Mutating a minibinder against a Bacteroidales antirepressor domain protein

Target, an antirepressor protein ant N-terminal domain-containing protein from Bacteroidales (possibly one domain of it): METKTIVRVNNVDIIATSDEQMIAIRPICEALGISVERQRKKIQEDEDLNSVAALRASTGADGKKYEMLCLPVRYIFGWLFTINPANVKPEAQEAVRVYRRSCYDALYQHFFGTQKRQLEQNRAEIALLEELADLNQQQQQLKQTIADKRKKLEQLRNERLKNEPQLFD

Starting minibinder, 70 residues: MTEEEFEKLSKLERLPMKFGLRIIIAAYAKAQGKKLSKEEMREAVREMARLAFGPINYDELIEEVMKDYQ

Here is the predicted structure of the unmutated complex.
């Protein structure tokens, strides 16, 4: 298999010699302000991550060899998910929180999307699923519109607002 | 991942790819100690995406990742 160099960091190449490319965790840990040694131990204790982790040696600008713990690129995304944002340096905490939230949201969408795809295998229900999705969007827009109009109605009928317009009708 | 599988992903399902790549690329750009040009950063994002998710067209994802780079 061909060897590919993707990104060079301080004279350290990320080189794949097989079907998977490896990324060192040290630059990420340093950027996030978390302990490289603690993350190395965490990875070693995780059977899934440890099974794919590898040490890669490289020569730094000072001529010394450095060994860096590496994970395949696809496993870096899983490892990032395990990072507690509270341990991340302040300027990077939001990036980690946003990433983690996006993972939760993607999983949620995947379950609904997978369910939707299974229903779409049933052609009789495909149109209904699409119509329901459209109606749900319309419902959200209507809730906003109703709230706006109730606010305007309240202003027109009673400037005091003390009697919350429970114009119940 | 195949092109067809990627195209079936909703925009929400693609968000972890975008935000994860931002963390990785920002870390490696900082570690290089030099300012990367916009073009160099775009190519780095493309290569990381290809390695992480497969050799398909990531032009749209790259634009999303790069949106806040400047």
């Amino acid at each position: 298999m061909e060897t590919k160099t993707i990104v060079r960091v301080n004279n350290v190449d990320i080189i794949a010699t097989s079907d998977e490319q490896m990324i060192a965790i040290r630059p990420i840990c340093e950027a996030l302000g978390i302990s490289v040694e603690r993350q190395r131990k965490k990875i070693q204790e995780d059977e899934d991550l440890n099974s794919v982790a590898a040490l890669r040696a490289s020569t730094g600008a000072d001529g010394k060899k450095y060994e860096m713990l590496c994970l395949p690129v696809r496993y870096i995304f899983g490892w990032l998910f395990t990072i507690n944002p509270a341990n991340v340096k302040p300027e990077a905490q939001e990036a980690v929180r946003v990433y983690r939230r996006s993972c939760y949201d993607a999983l949620y969408q995947h379950f609904f999307g997978t369910q939707k795809r299974q229903l779409e295998q049933n052609r009789a229900e495909i149109a209904l699923l699409e119509e329901l999705a459209d109606l749900n969007q319309q419902q959200q827009q209507l809730k906003q519109t109703i709230a706006d109009k109730r606010k305007k109605l309240e202003q027109l009928r009673n400037e005091r607002l003390k009697n919350e317009p429970q114009l119940f009708d | 991942m195949t092109e067809e599988e990627f195209e079936k992903l909703s925009k929400l399902e693609r968000l972890p790819m975008k935000f994860g790549l931002r963390i990785i690329i920002a870390a490696y750009a900082k570690a290089q100690g030099k300012k990367l040009s916009k073009e160099e950063m775009r190519e780095a994002v493309r290569e990381m995406a290809r390695l992480a998710f497969g050799p398909i067209n990531y032009d749209e994802l790259i634009e999303e990742v790069m949106k806040d780079y400047q």

The site was a largely hydrophobic surface of helices bordered by strands. The binder's second helix lay across target Ile28, Ile76, Phe77 and Leu80 and along the helical stretch from Ala95 to Gln109. Its third helix met target Val73 and Phe77 and reached the strand residues Ile14 and Ile23. All structures and effects on binding described here were predicted by computation, and none was measured.

The first mutant carried P16Q, in the second helix, and predicted binding was far weaker than for the starting design. Binder Pro16 had nestled against target Ser102, Cys103 and Ala106, whereas with glutamine the binder could not be placed reliably. A compact nonpolar ring probably suited these small residues better than a longer polar side chain.

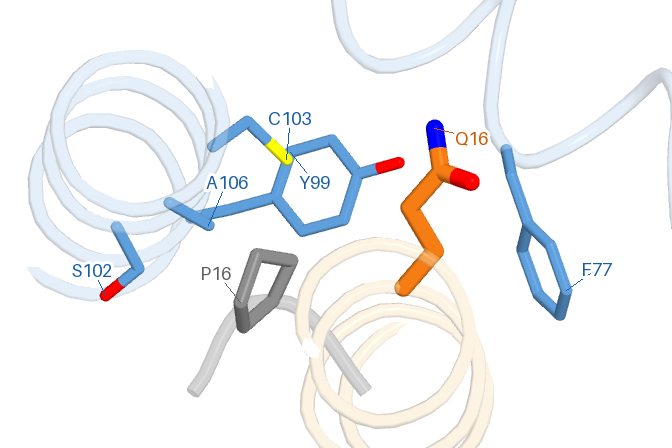
P16Q beside target Ser102, Cys103 and Ala106, with the old side chain in gray, the new one in orange and target residues in blue. Here and below, any dashes link polar atoms that lie close in one sampled model; a bond that most other predictions lack is treated as absent in the text.

With E13M and L15K together in the second helix, the modelled interface deteriorated. Binder Glu13 had touched target Gln109 and formed a salt bridge with Arg117, while methionine found no lasting partner. Binder position 15 only grazed target Ser102 as either residue, and binder Leu12 moved from target Asp105 to His110. The lost charge pair was a plausible cause, though the mutations were not separated.

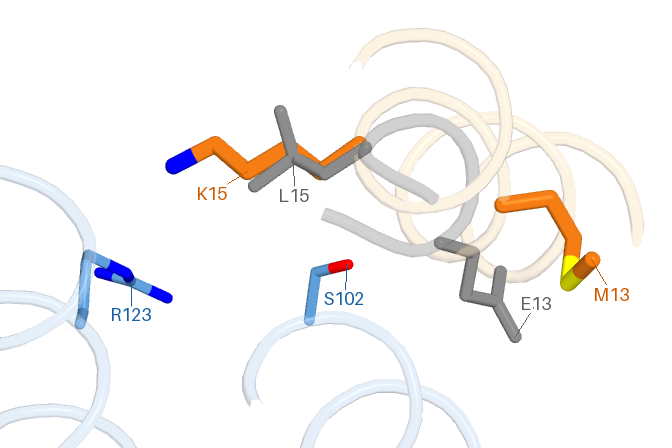
E13M and L15K with target Ser102 and Arg123, the old binder laid onto the new pose.

L21M, in the middle of the second helix, was predicted to weaken binding greatly. Binder Leu21 had rested on target Phe77, and the mutant had no dependable bound arrangement. Methionine is also hydrophobic, so leucine's branched, less flexible shape may have mattered, but the contact alone did not explain so large an effect.

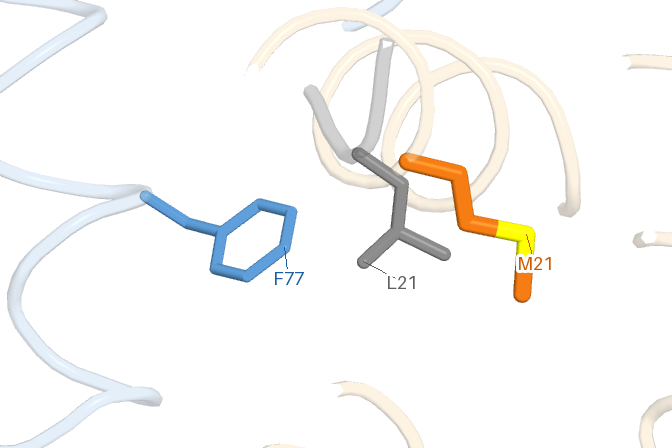
L21M near target Phe77, with the mutant laid onto the earlier design's pose.

At the same position, L21K made the design much less likely to bind, by the model. Again no convincing complex emerged. Lysine would bring a charge next to the ring of target Phe77 and, like methionine, lacks leucine's branch. The starting design remained the current lead.

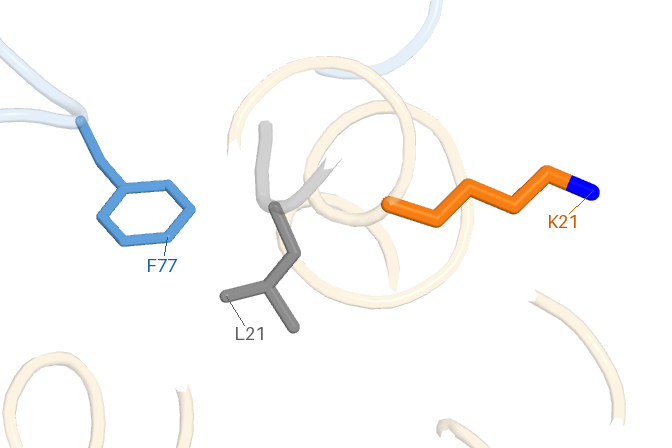
L21K near target Phe77, superimposed on the earlier design's pose.

The modelled interaction got stronger with L12V, near the start of the second helix. Binder Leu12 had contacted target Asp105, and valine kept that contact while also reaching Gln109. Farther away, binder Glu47 gained contact with target Ile6. The shorter side chain may have let the helices settle more closely. This mutant became the current lead.

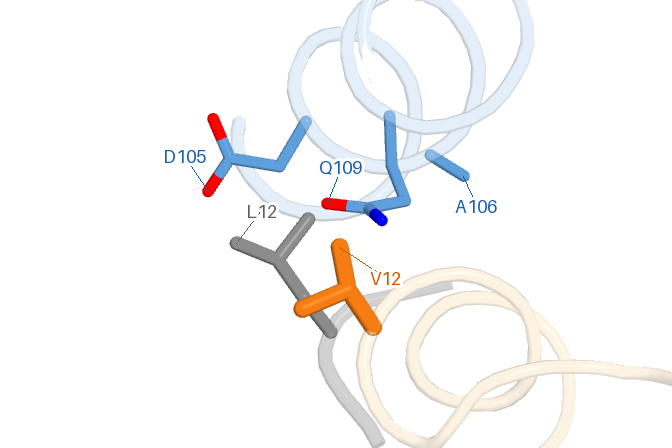
L12V with target Asp105, Ala106 and Gln109.

F19M and Y28Q, both in the second helix, gave weaker predicted binding than the current lead. Binder Met19 kept phenylalanine's contacts with target Val98 and Tyr99 but lost Ser102. Binder Tyr28 had lain against target Val12, Ile23, Pro27 and Ile28 and hydrogen-bonded to the Ala24 backbone, while glutamine only skimmed that area. New contacts from binder Ala31 and Gln32 apparently did not compensate. Losing the tyrosine ring seemed the larger change, although either mutation could have contributed.

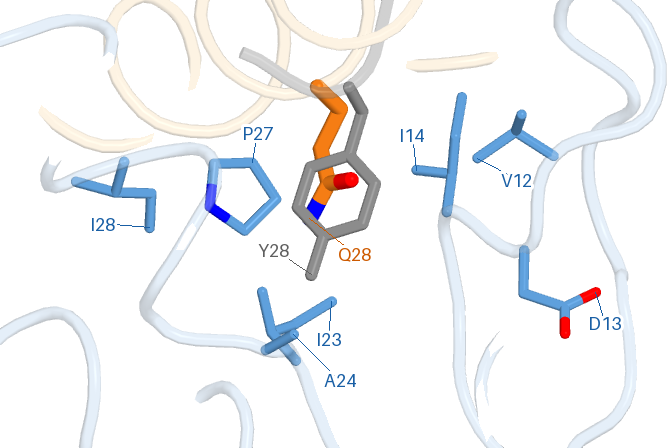
Y28Q among target Val12, Ile14, Ile23, Ala24, Pro27 and Ile28.

When G20E in the second helix was paired with L36D in the following loop, the modelled interface deteriorated severely. Binder Gly20 had sat at the edge of contact with target Phe77, Leu80 and Tyr99, and binder Leu36 had no regular partner on the target. The mutant found no credible placement. There was probably little room for a charged glutamate against that hydrophobic surface, though the loop mutation might also have disturbed the binder's fold.

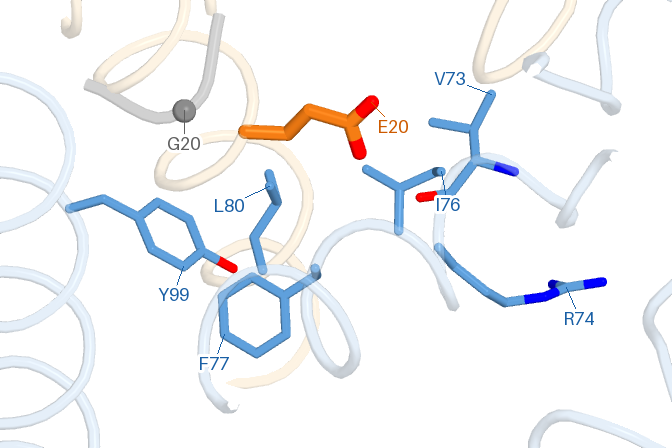
G20E with target Val73, Arg74, Ile76, Phe77, Leu80 and Tyr99.

The next mutant combined I24T in the second helix with E43D in the third, and predicted binding was much weaker. Binder Ile24 had fitted against target Ile76, Phe77 and Leu80, whereas binder Glu43 made no sustained contact. The resulting complex was too uncertain to interpret. Threonine, smaller and polar in a nonpolar cluster, was the likelier cause, but it was not tested alone.

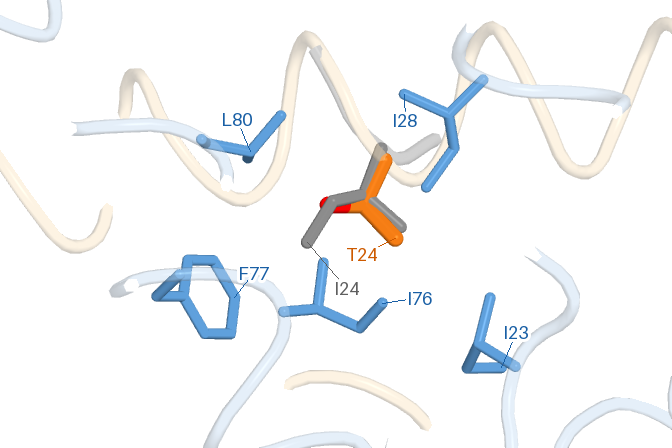
I24T among target Ile23, Ile28, Ile76, Phe77 and Leu80.

E47Q, in the third helix, left predicted binding about the same. Replacing the acid with a neutral amide moved this residue's contact along the target strand from Ile6 to Val7. Binder Gln32 also met target Val12, and binder Leu51 met target Val73. These adjustments brought no clear benefit, and the current lead was kept.

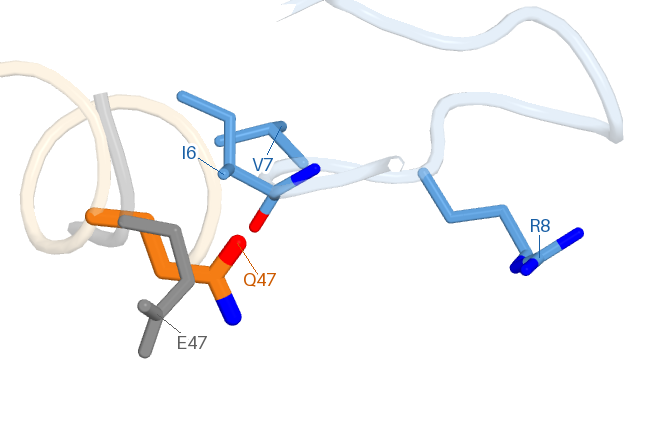
E47Q alongside target Ile6, Val7 and Arg8.

With F19W in the second helix, the modelled interaction was essentially unchanged. Tryptophan retained the contacts with target Val98 and Tyr99 and gave up Ser102, while binder Gln32 gained target Val12. The position seemed to have room for a larger aromatic ring, and its Ser102 contact looked dispensable. This mutant was not adopted.

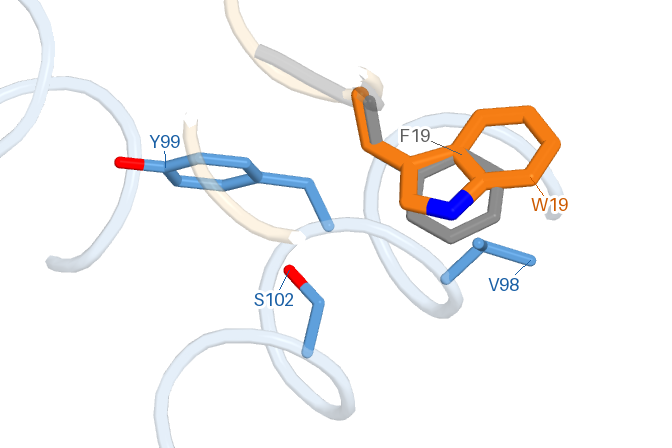
F19W with target Val98, Tyr99 and Ser102.

Made together, F19W and E47Q were predicted to strengthen binding. As in the single mutants, binder Trp19 lay against target Val98 and Tyr99, and binder Gln47 against target Val7. Binder Ile23 lost its contact with target Val96. Neither mutation had helped clearly alone, and the contacts did not explain why the pair did. Both were carried forward with L12V in the current lead.

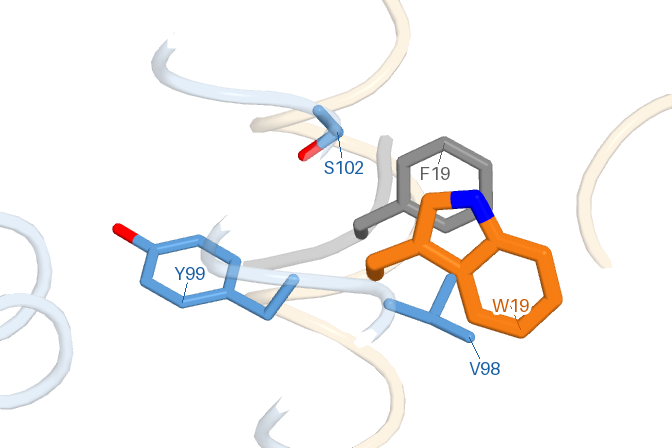
F19W in the double mutant, with target Val98, Tyr99 and Ser102.

Y28I in the second helix and L51E in the third left the design far less likely to bind, by the model. Binder Tyr28 had contacted target Ile14, Ile23 and Pro27 and bonded to the Ala24 backbone, and binder Leu51 had contacted target Ile6, Gln21 and Val73. No trustworthy pose remained. Isoleucine cannot supply tyrosine's hydrogen bond, and glutamate brings charge to a mostly nonpolar patch, so either could have been responsible.

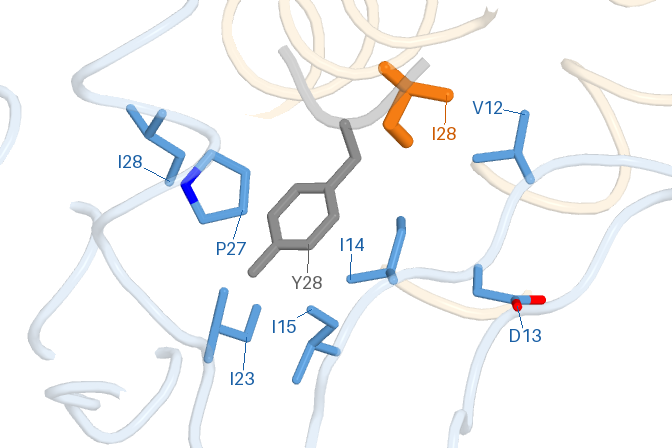
Y28I laid onto the earlier design's pose, with target Ile14, Ile15, Ile23, Pro27 and Ile28.

After Q32R at the end of the second helix and K34T in the adjoining loop, the modelled interface improved. Binder Arg32 kept glutamine's hydrogen bond to the target Asp13 backbone but not its packing against Val12 and Asp13. Binder Thr34 gave up lysine's contact with target Val12 and its bond to the Asn11 backbone. Elsewhere, binder Gln47 gained a hydrogen bond to the target Arg8 backbone, and binder Met48 reached target Val73. The benefit may therefore have come indirectly, through better seating of the third helix. Both mutations joined the current lead, their separate contributions unknown.

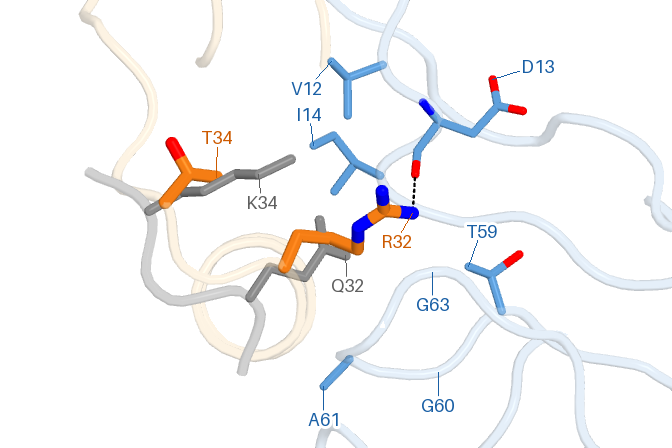
Q32R and K34T near target Val12, Asp13, Ile14, Thr59, Gly60, Ala61 and Gly63.

The modelled interaction got far weaker with V12Y in the second helix and F53R in the third. Binder Val12 had touched target Asp105 and Gln109, and binder Phe53 had leaned on target Phe77. The mutant could not be positioned with any certainty. Tyrosine may have been too bulky where valine had outperformed leucine, or arginine may have spoiled the aromatic pairing.

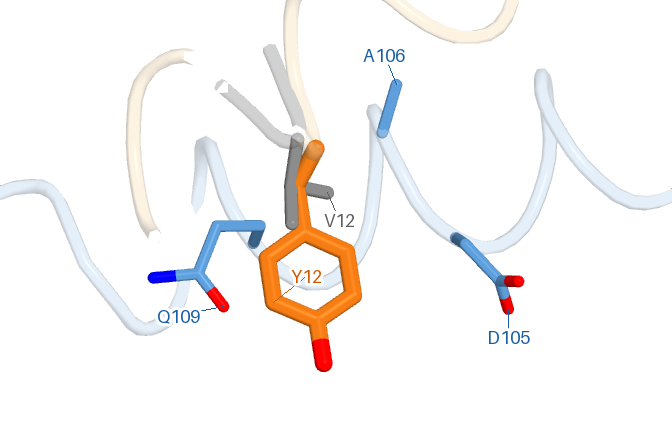
V12Y with target Asp105, Ala106 and Gln109.

Y28A, alone in the second helix, was predicted to weaken binding sharply. Binder Tyr28 had spanned target Ile14, Ile15, Ile23, Pro27 and Ile28 while bonding to the Ala24 backbone. Alanine merely brushed target Val12 and Ile14. The binder shifted, its Arg32 losing the bond to target Asp13 and its Glu40 parting from target Val9 and Asn10. This isolated change suggested that the tyrosine anchored the pose, consistent with both double mutants that had replaced it.

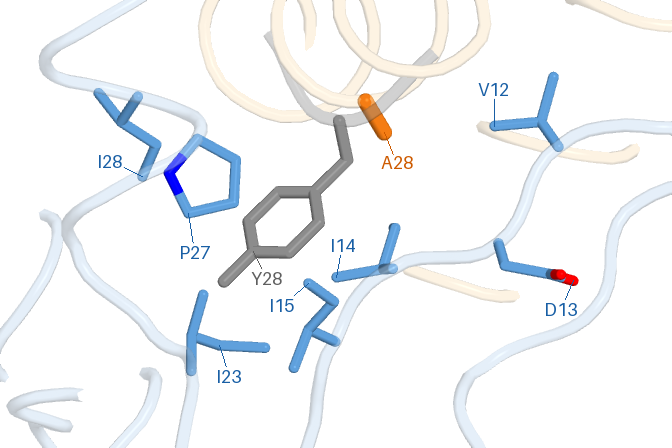
Y28A among target Val12, Ile14, Ile15, Ile23, Pro27 and Ile28.

K30H, late in the second helix, made no appreciable difference to predicted binding. Binder Lys30 had been close to the like charge of target Lys89, and the mostly neutral histidine made only glancing contact with target Ala31 and Lys89. The repulsion may have cost little, since flexible lysines can turn toward solvent. The current lead kept its lysine.

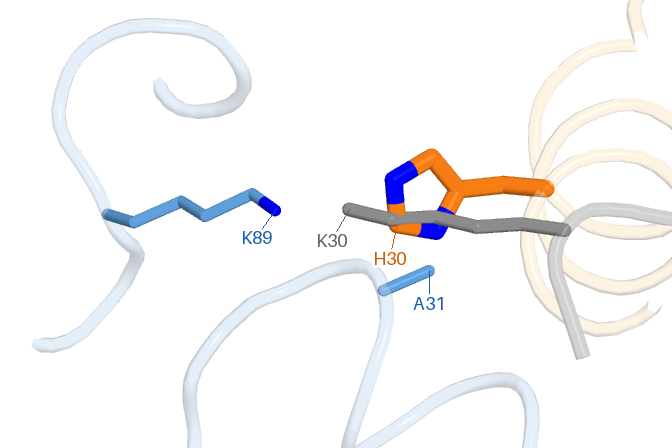
K30H near target Ala31 and Lys89.

With R32K in the second helix and A52I in the third, the modelled interface deteriorated greatly. Binder Arg32 had bonded to the target Asp13 backbone, and binder Ala52 had lightly touched target Val73 and Phe77. No reliable complex was obtained. Isoleucine may have crowded a narrow gap, or lysine may have missed the hydrogen bond, and the pair could not distinguish these possibilities.

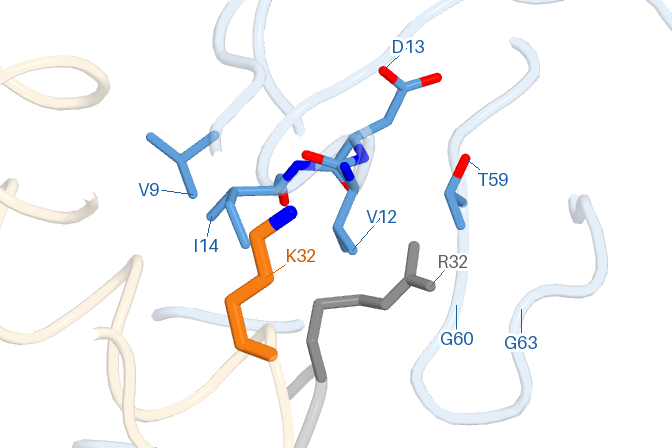
R32K laid onto the earlier design's pose, near target Val9, Val12, Asp13 and Ile14.

For A52S in the third helix, predicted binding was much weaker. Serine pressed more closely on target Phe77 than alanine had, but the pose moved. Binder Ile23 lost target Leu80, and binder Tyr28 lost target Ile15 and Ile28. A tight, nonpolar space with room for little beyond a methyl group would fit both this result and that of the mutant containing A52I.

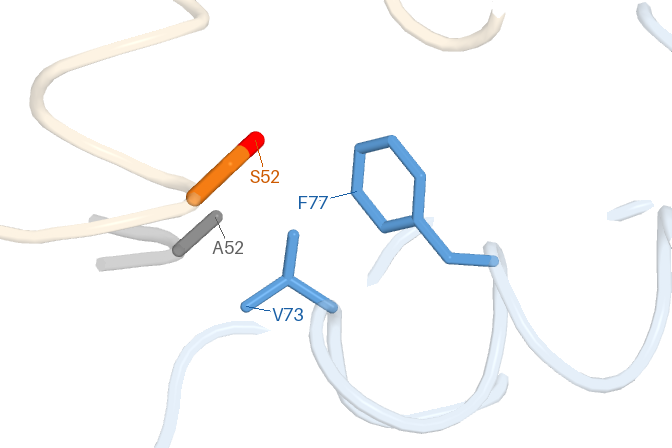
A52S with target Val73 and Phe77.

The best design overall carried L12V, F19W, Q32R, K34T and E47Q, and its predicted binding was far stronger than that of the starting design, with a confidently modelled interface.

Final sequence: MTEEEFEKLSKVERLPMKWGLRIIIAAYAKARGTKLSKEEMREAVRQMARLAFGPINYDELIEEVMKDYQ

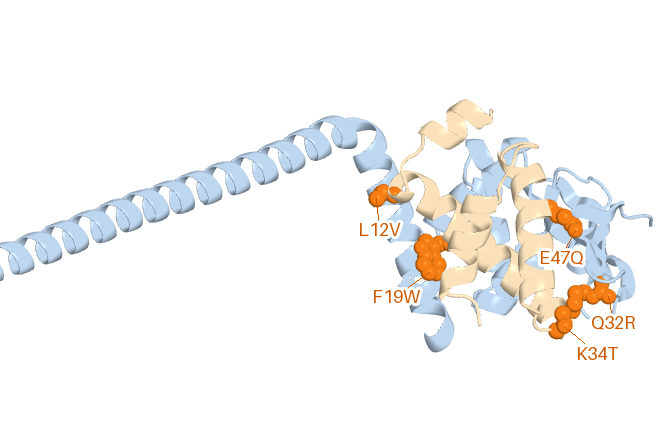
The final complex, with the target in pale blue, the binder in pale orange and side chains that differ from the start as orange spheres.

The predictions favored a binder with a closely fitted hydrophobic core. Binder Leu21, Ile24 and Phe53 surrounded target Phe77, supported by binder Ile23, Ala27, Met48 and Leu51 on the neighboring surface. Single mutations gave the clearest support for compact proline at binder position 16, leucine at 21, alanine at 52, and tyrosine at 28, which combined broad ring contact with a hydrogen bond to the target backbone.

Around that core, the predictions favored a small branched valine at binder position 12, tryptophan at 19 together with glutamine at 47, and arginine at 32 together with threonine at 34. Hydrogen bonds lined the edges, from binder Glu13, Arg32, Glu40 and Gln47 to target His110, Asp13, Asn10 and Arg8 respectively. Binder position 30 accepted lysine or histidine. The changes to avoid, by the model, were adding polarity or charge to the core, enlarging its small residues and removing the tyrosine ring. Even exchanging one hydrophobic residue for another was costly at binder position 21, suggesting that this target selected for shape as well as nonpolar character.